The surface that the binder covered was largely helical, with arginine and glutamate side chains scattered among leucine, tyrosine and methionine, and a stretch of β-strand lying alongside. It belonged to an ABM domain-containing protein from Nostoc sp., and the binder was a 66-residue minibinder. All structures and effects described here came from comparing computed models of the complex, and none was measured.

Target sequence: MAVTLIAVFEVPWEVVDRFLAEWNEDKDFMIRQPGFIDGTLYRSAQTDAHFRFVNVARWEREDDWRDALRAGYEERRERGIDRMADWQARGITVTATVYDPALQY

Starting binder sequence: MLSDEDLKEIQELARKYLKDDDVVVTREGDNIIARSKKAVYRLDAWYSKKDGELAIGPLQLLGRLR

Folding the sequences together gives this model.
């Protein structure tokens, strides 16, 4: 059964352009992984919002998302990149949770 | 399967990521749980195919502590 991934990001305004470039690069890898369906990164319409970005994406299975995340970390590690540490140092946080549809309308 | 020694290494990785030397990592059922003074998280961990070392994935916030 398809699942919905929702990730919320705190991104200081000073690093928005850097975040977007890095997120977009990492997204290009993720969209090629088995089980990816579609997704959208939303920017808050409120310029002063605490959670500046929200990603909503669909995957065929939660395990496909987990496998894709692991593969993305391996790909970045091969290039000497530690995205989590780099983002944490700049005040960027992310929390991600997987959902099933509860109600559709 | 991750060993108890692996959990100690995962704990060090989580402490580095959270910049919090008081984080404790435990195995709870099929889950790996990181507890700090402020929050409880679930995380994924695995052996990297690149170098055989342990890696951790993004933390999932389970709850905040006061």
């Amino acid at each position: 059964m398809a699942v919905t991934l929702i990730a919320v990001f705190e991104v200081p305004w000073e690093v928005v352009d850097r975040f977007l470039a890095e997120w977009n690069e990492d997204k290009d890898f993720m969209i090629r992984q088995p089980g990816f369906i579609d997704g959208t990164l939303y920017r808050s319409a409120q310029t002063d919002a605490h959670f500046r970005f929200v990603n909503v994406a669909r995957w065929e299975r939660e395990d496909d998302w987990r496998d894709a995340l692991r593969a993305g970390y391996e790909e970045r590690r091969e290039r000497g990149i530690d995205r989590m540490a780099d983002w944490q140092a700049r005040g960027i946080t992310v929390t991600a949770t997987v959902y099933d549809p509860a109600l559709q309308y | 399967m991750l060993s108890d020694e692996d959990l100690k290494e995962i704990q060090e990785l989580a402490r580095k990521y959270l910049k919090d030397d008081d984080v404790v990592v435990t195995r709870e059922g099929d889950n790996i749980i990181a507890r700090s003074k402020k929050a409880v998280y679930r995380l994924d961990a695995w052996y990297s195919k690149k170098d055989g070392e342990l890696a951790i994935g993004p933390l999932q916030l389970l709850g905040r502590l006061r």

At the start, the binder's third strand made much of the contact. Its D44 formed a salt bridge with target R70, W46 lay against target R70 and Y73, and both W46 and S48 hydrogen bonded to target E74. Elsewhere on the binder, Y17 in the first helix rested on target M84, and P58 in the fourth strand on target L69. Each trial was built on and compared with the best design so far, called the reference.

The first trial combined A45K with L59M and was predicted to impair binding severely. Binder A45, in the third strand, had hydrogen bonded through its backbone to target R70, while L59, in the fourth, only grazed target V94, T95 and A96. The variant could not be placed confidently on the target. A lysine near an arginine may have been repelled, but neither substitution could be blamed alone.

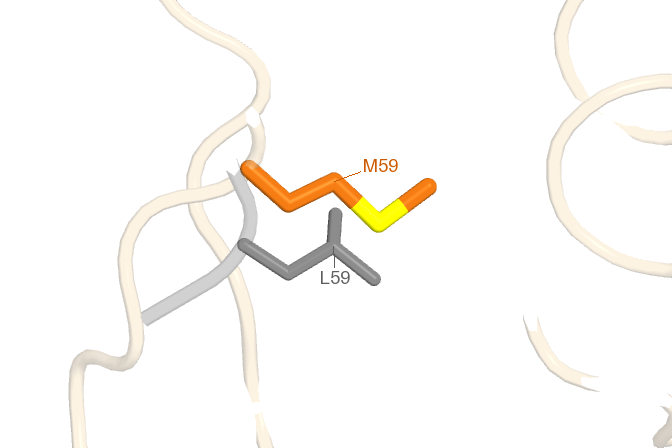
Binder substitution L59M, with no target residue near enough to draw; close-ups show the old side chain in gray, the new one in orange and target residues in blue. Throughout, dashed lines are the polar contacts of just the one model drawn; a bond that most other predictions lack is treated as absent in the text.

A45Y was expected to make little difference. The tyrosine only brushed target R70, and the backbone hydrogen bond was gone. Binder D44 moved its salt bridge from target R70 to R66, and binder L61 gained a backbone hydrogen bond to target T95. Position 45 could apparently hold a large side chain without profiting from it, and alanine stayed.

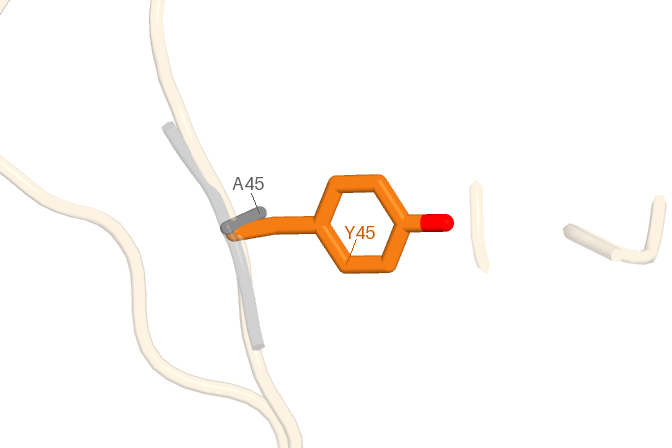
Binder substitution A45Y, with no target residue close enough to be drawn.

With Y17R, predicted binding was again about the same. Arginine lay against target M84 as tyrosine had, presumably using the nonpolar part of its long side chain, and binder D44 again switched from target R70 to R66. The starting design remained the reference.

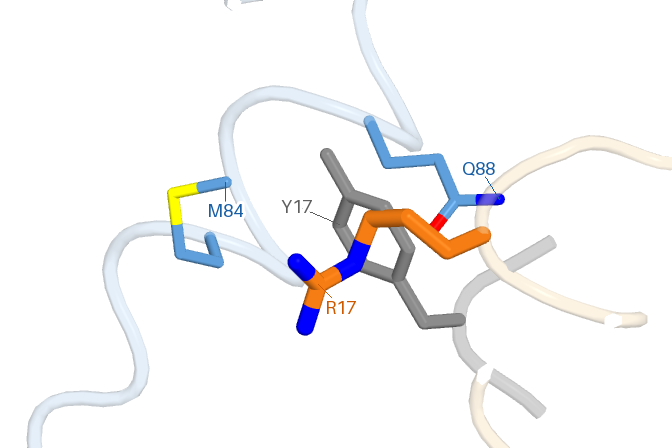
Binder substitution Y17R with target M84 and Q88.

P58Q was predicted to improve binding. Where proline had rested on target L69, glutamine packed against target Y73 and V94 and hydrogen bonded to Y73 through its backbone. Other binder residues gained hydrogen bonds too: Q60 to target T97, and the backbones of L61 and Y17 to target T95 and Q88. Proline restricts the backbone and has no amide hydrogen to donate, so replacing it may have let the fourth strand settle against the target. This design became the reference.

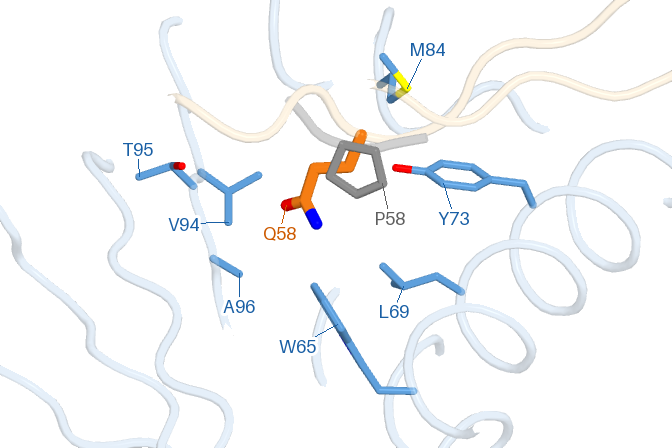
Binder substitution P58Q among target W65, L69, Y73, M84, V94, T95 and A96.

W46F, in the third strand, was expected to hurt. Phenylalanine still covered target R70 and Y73, but lost the packing and hydrogen bond that tryptophan had made with target E74. Binder Q58 also lost its backbone bond to target Y73 and its contact with V94. Tryptophan offers both a broad ring and an NH donor, and the smaller, purely nonpolar ring seemed an incomplete replacement beside a glutamate. W46 was kept.

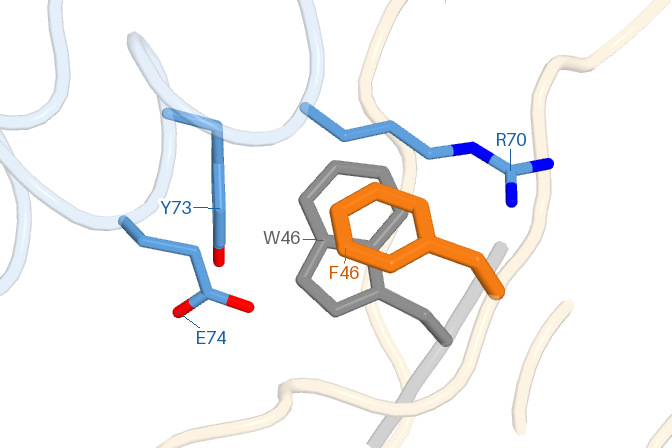
Binder substitution W46F with target R70, Y73 and E74.

Together, K19R, E53D and Q58Y were predicted to impair binding. On the binder, R19 in a loop packed more closely on target Q88, and D53 in the fourth strand made a salt bridge with target R77, which glutamate had scarcely reached. Y58, however, lay on target L69 and gave up glutamine's contacts with target Y73 and V94. That loss was a plausible cause, though the trial did not isolate it. None of the three was retained.

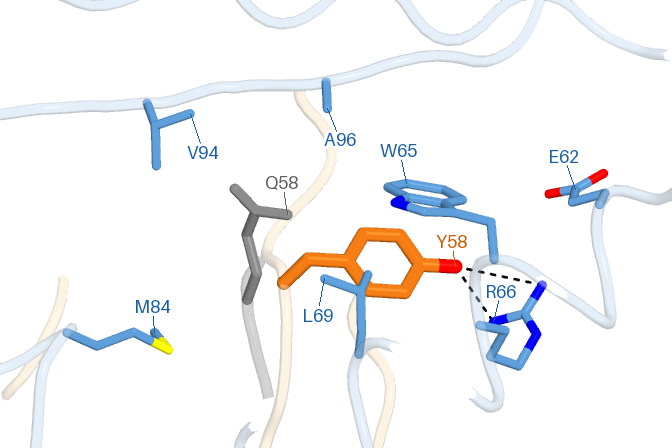
Binder substitution Q58Y with target E62, W65, R66, L69, M84, V94 and A96.

The pair D44S and E53Q was expected to hurt badly, and gave no reliable model of the complex. Binder D44 had formed a salt bridge with target R70, and E53 had lightly touched target R77. Removing two negative charges opposite these arginines probably weakened the electrostatic match, although the share of each substitution was unknown. Both acids stayed.

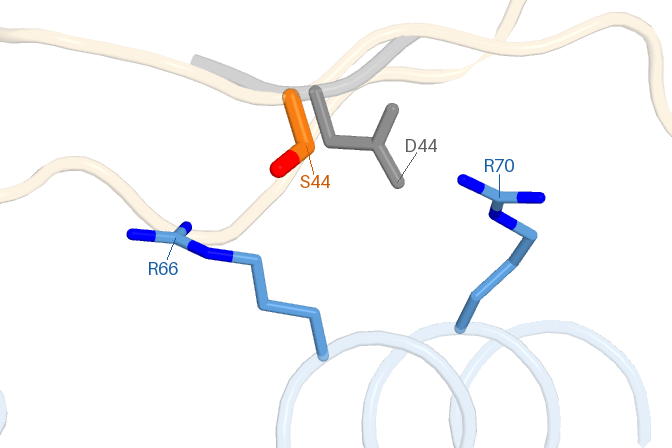
Binder substitution D44S with target R66 and R70.

I56V was expected to help, and it became the reference. Isoleucine at this fourth-strand position had only skimmed target M84, and valine, one methyl group shorter, skimmed both M84 and Y73. The clear gain lay elsewhere, in a salt bridge from binder K16 to target D82. A small adjustment in how the binder sat may have allowed it, but the contacts at position 56 explained little.

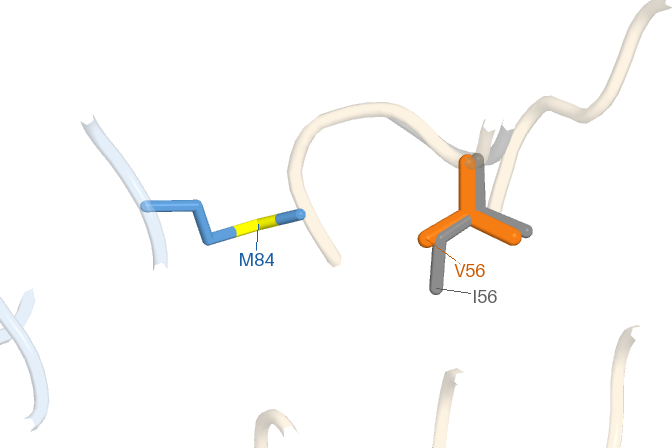
Binder substitution I56V beside target M84.

Q60D left predicted binding essentially unchanged. Glutamine had hydrogen bonded to target T97, whereas the shorter aspartate packed on target A96 and bonded to its backbone. Binder L59 also settled onto target M84. One polar attachment to the target strand had apparently been traded for another of similar worth, and the reference kept Q60.

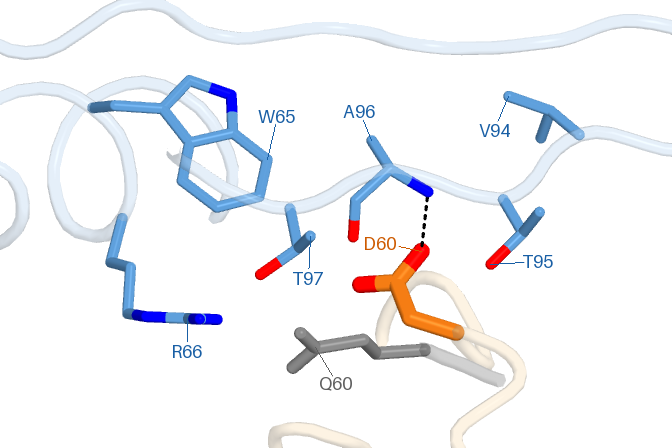
Binder substitution Q60D with target W65, R66, V94, T95, A96 and T97.

When Q60D was combined with V56I and L62M, the set was predicted to improve binding. Binder D60 again engaged target A96, the restored I56 packed on target M84, and M62, like the leucine before it, had no lasting contact with the target. Binder Q58 added a hydrogen bond to target Y73, and Y17 packed on target Q88, while both K16 and Y17 lost hold of target D82. Since Q60D alone had been neutral and valine had earlier been preferred at 56, the gain may have come from M62 or from the combination. All three substitutions entered the reference.

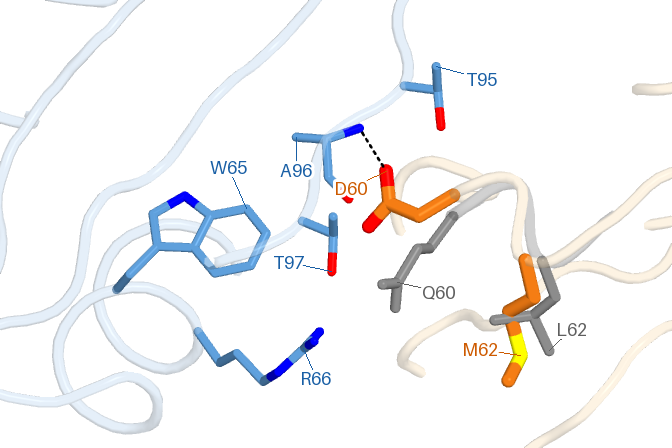
Binder substitutions Q60D and L62M with target W65, R66, T95, A96 and T97.

S48A was predicted to impair binding drastically. Serine, in the binder's third strand, had hydrogen bonded to target E74 and R77 and packed against R77. With alanine, no confident placement of the binder emerged. The two residues differ only by a hydroxyl group, which can both donate and accept hydrogen bonds, so that group was probably an important link to this acidic and basic pair. S48 remained.

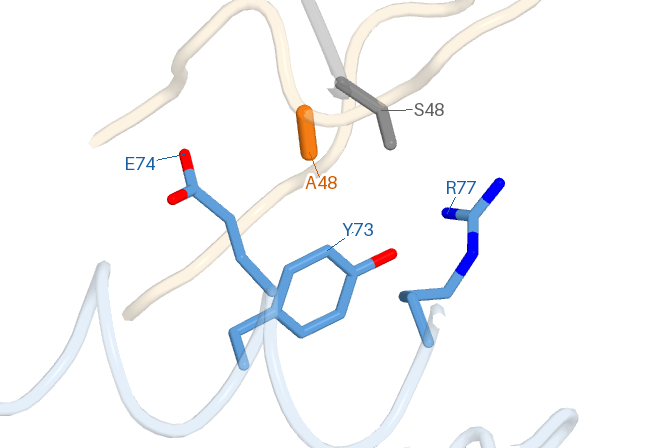
Binder substitution S48A with target Y73, E74 and R77.

K50W, in a binder loop, was expected to hurt greatly. Lysine had lain against target R77 and E78. Tryptophan packed on target E74 and E78 and hydrogen bonded to the E74 backbone, but farther away binder Q58 lost a hydrogen bond to target Y73, and D60 and L61 lost their packing on target A96 and T95. The rigid ring may have tilted the binder off the target strand, besides removing a positive charge near glutamates. Lysine was kept.

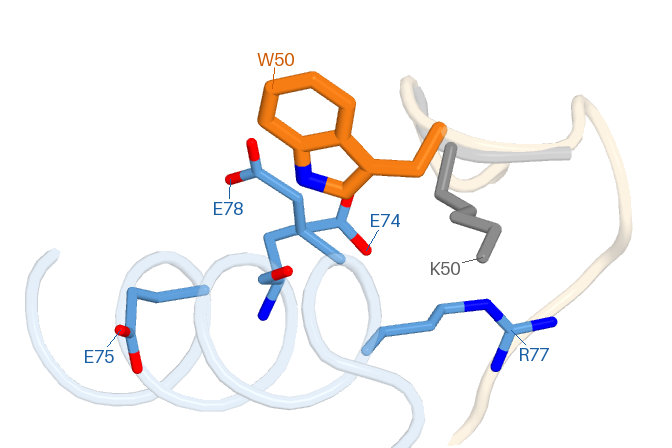
Binder substitution K50W with target E74, E75, R77 and E78.

For Q58W, the prediction was also that binding would be strongly impaired. Tryptophan kept the backbone hydrogen bond to target Y73 and packed on Y73 and M84, but lost glutamine's other bond to Y73 and its contacts with target L69 and V94. The binder shifted, and despite new salt bridges elsewhere, its Y17 was pulled off target M84 and Q88. Taken with the proline and tyrosine variants, this suggested that the site suited a slender, flexible, polar side chain, and Q58 stayed.

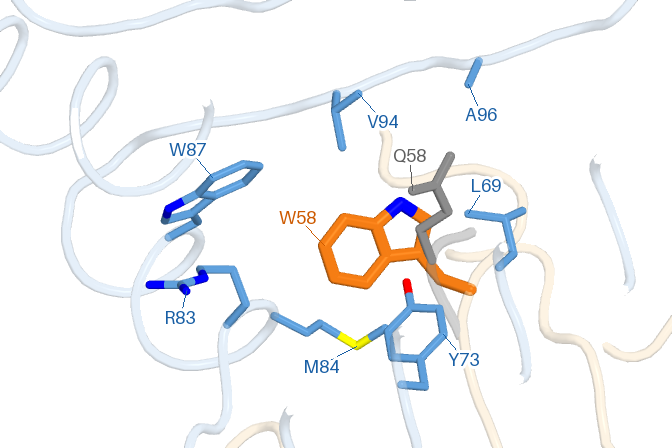
Binder substitution Q58W with target L69, Y73, R83, M84, W87, V94 and A96.

K19Y was expected to hurt. Tyrosine packed on target Q88, which lysine had hardly touched, while binder Y17 lost its own packing there and gained contacts with target D82 and A85. The two tyrosines may have competed for Q88, but the contacts gave no clear reason for a net loss. The reference was unchanged.

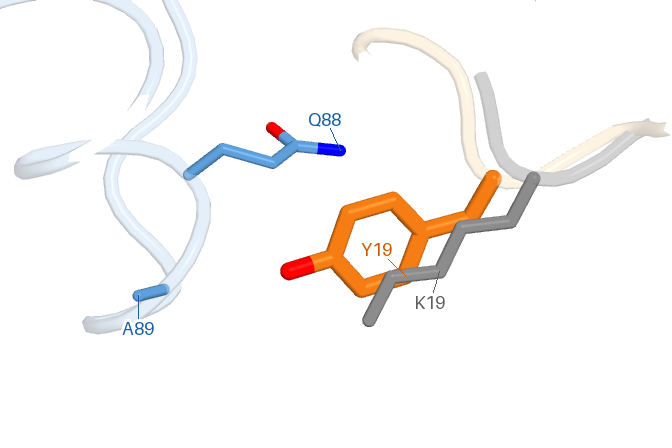
Binder substitution K19Y with target Q88 and A89.

K19Q with L59K was predicted to impair binding by a wide margin. Binder Q19 packed on target Q88, and K59 hydrogen bonded to the backbone of target V94 and A96, where leucine had made only glancing contact with M84, V94 and T95. Meanwhile binder Y17 lost both its packing and its backbone bond at target Q88, and W46 no longer packed on target E74. Those losses, or a charge placed near nonpolar residues, may have outweighed the new bonds. The two substitutions could not be separated, and both were dropped.

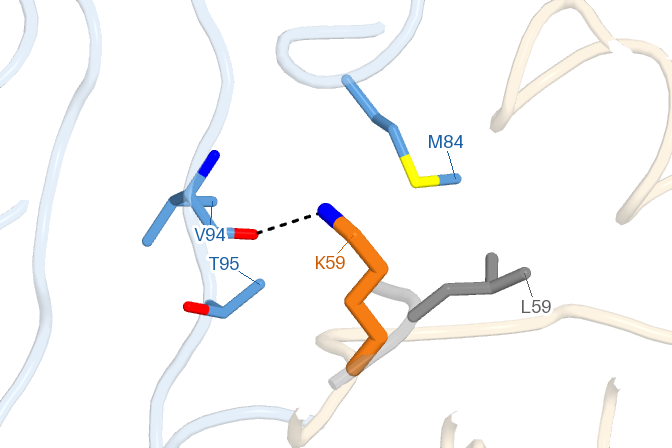
Binder substitution L59K with target M84, V94 and T95.

L18V and N31D together were predicted to improve binding. Neither binder position, 18 in a loop or 31 in the second strand, touched the target consistently before or after, yet the binder shifted. Its K16 regained the salt bridge with target D82, Y17 hydrogen bonded to target R77 and D82, and R42 was no longer close to the like charge of target R66. The cost included the backbone bond from binder A45 to target R70 and Y17's packing on target Q88. The effect was presumably indirect and could be assigned only to the pair, which joined the reference.

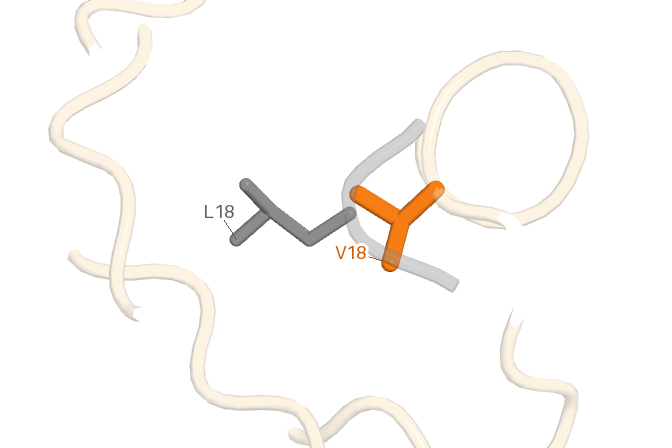
Binder substitution L18V, with no target residue close enough to be drawn.

K16H with D60F was expected to hurt considerably. Binder H16 merely brushed target A85, losing the salt bridge to D82, as might be expected of a shorter and mostly uncharged side chain. F60 spread over target W65, V94, T95 and A96 but could not make aspartate's hydrogen bond to the A96 backbone. Binder W46 also lost its hold on target E74, and Y17 its bond to target R77. Broader packing seemed not to repay the lost polar contacts, though either substitution could have been responsible, and neither was kept.

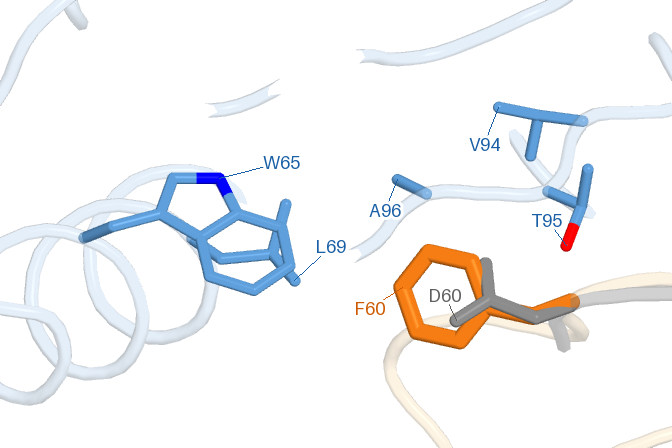
Binder substitution D60F with target W65, L69, V94, T95 and A96.

The best design overall was the reference that emerged from the L18V and N31D trial. It differed from the start by L18V, N31D, P58Q, Q60D and L62M, with position 56 back at isoleucine. Its interface was modelled with confidence, and it was predicted to bind far better than the starting design.

Final binder sequence: MLSDEDLKEIQELARKYVKDDDVVVTREGDDIIARSKKAVYRLDAWYSKKDGELAIGQLDLMGRLR

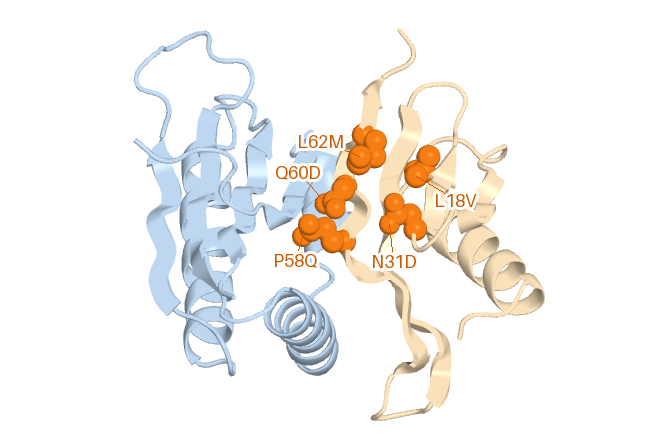
The whole final complex, with the target in pale blue, the binder in pale orange and the side chains that differ from the start as orange spheres.

On this target's helical face, the predictions favored a binder that matched the charged residues closely. That meant tryptophan at binder position 46 to cover target R70 and Y73 and bond to E74, a hydroxyl at 48 for target E74, and lysine at 50 beside target E78. An acid at 44 opposite target R70 was also supported, less directly. In the binder's first helix, K16 and Y17 held the region around target D82 and M84, although arginine had served at 17 in the starting design.

Along the binder's fourth strand, the predictions favored glutamine at 58, fitted among target L69, Y73, M84 and V94. Beyond it, a polar residue at 60, aspartate or glutamine, and the backbone of L61 tied the binder to the target strand from V94 to T97. They weighed against proline or large aromatics at 58, bulky rings at 19 and 50, and stripping the hydrogen-bonding groups from 46 or 48. Extra contact at a substituted position was often a poor bargain when established contacts loosened elsewhere, while binder positions that did not touch the target were still worth varying.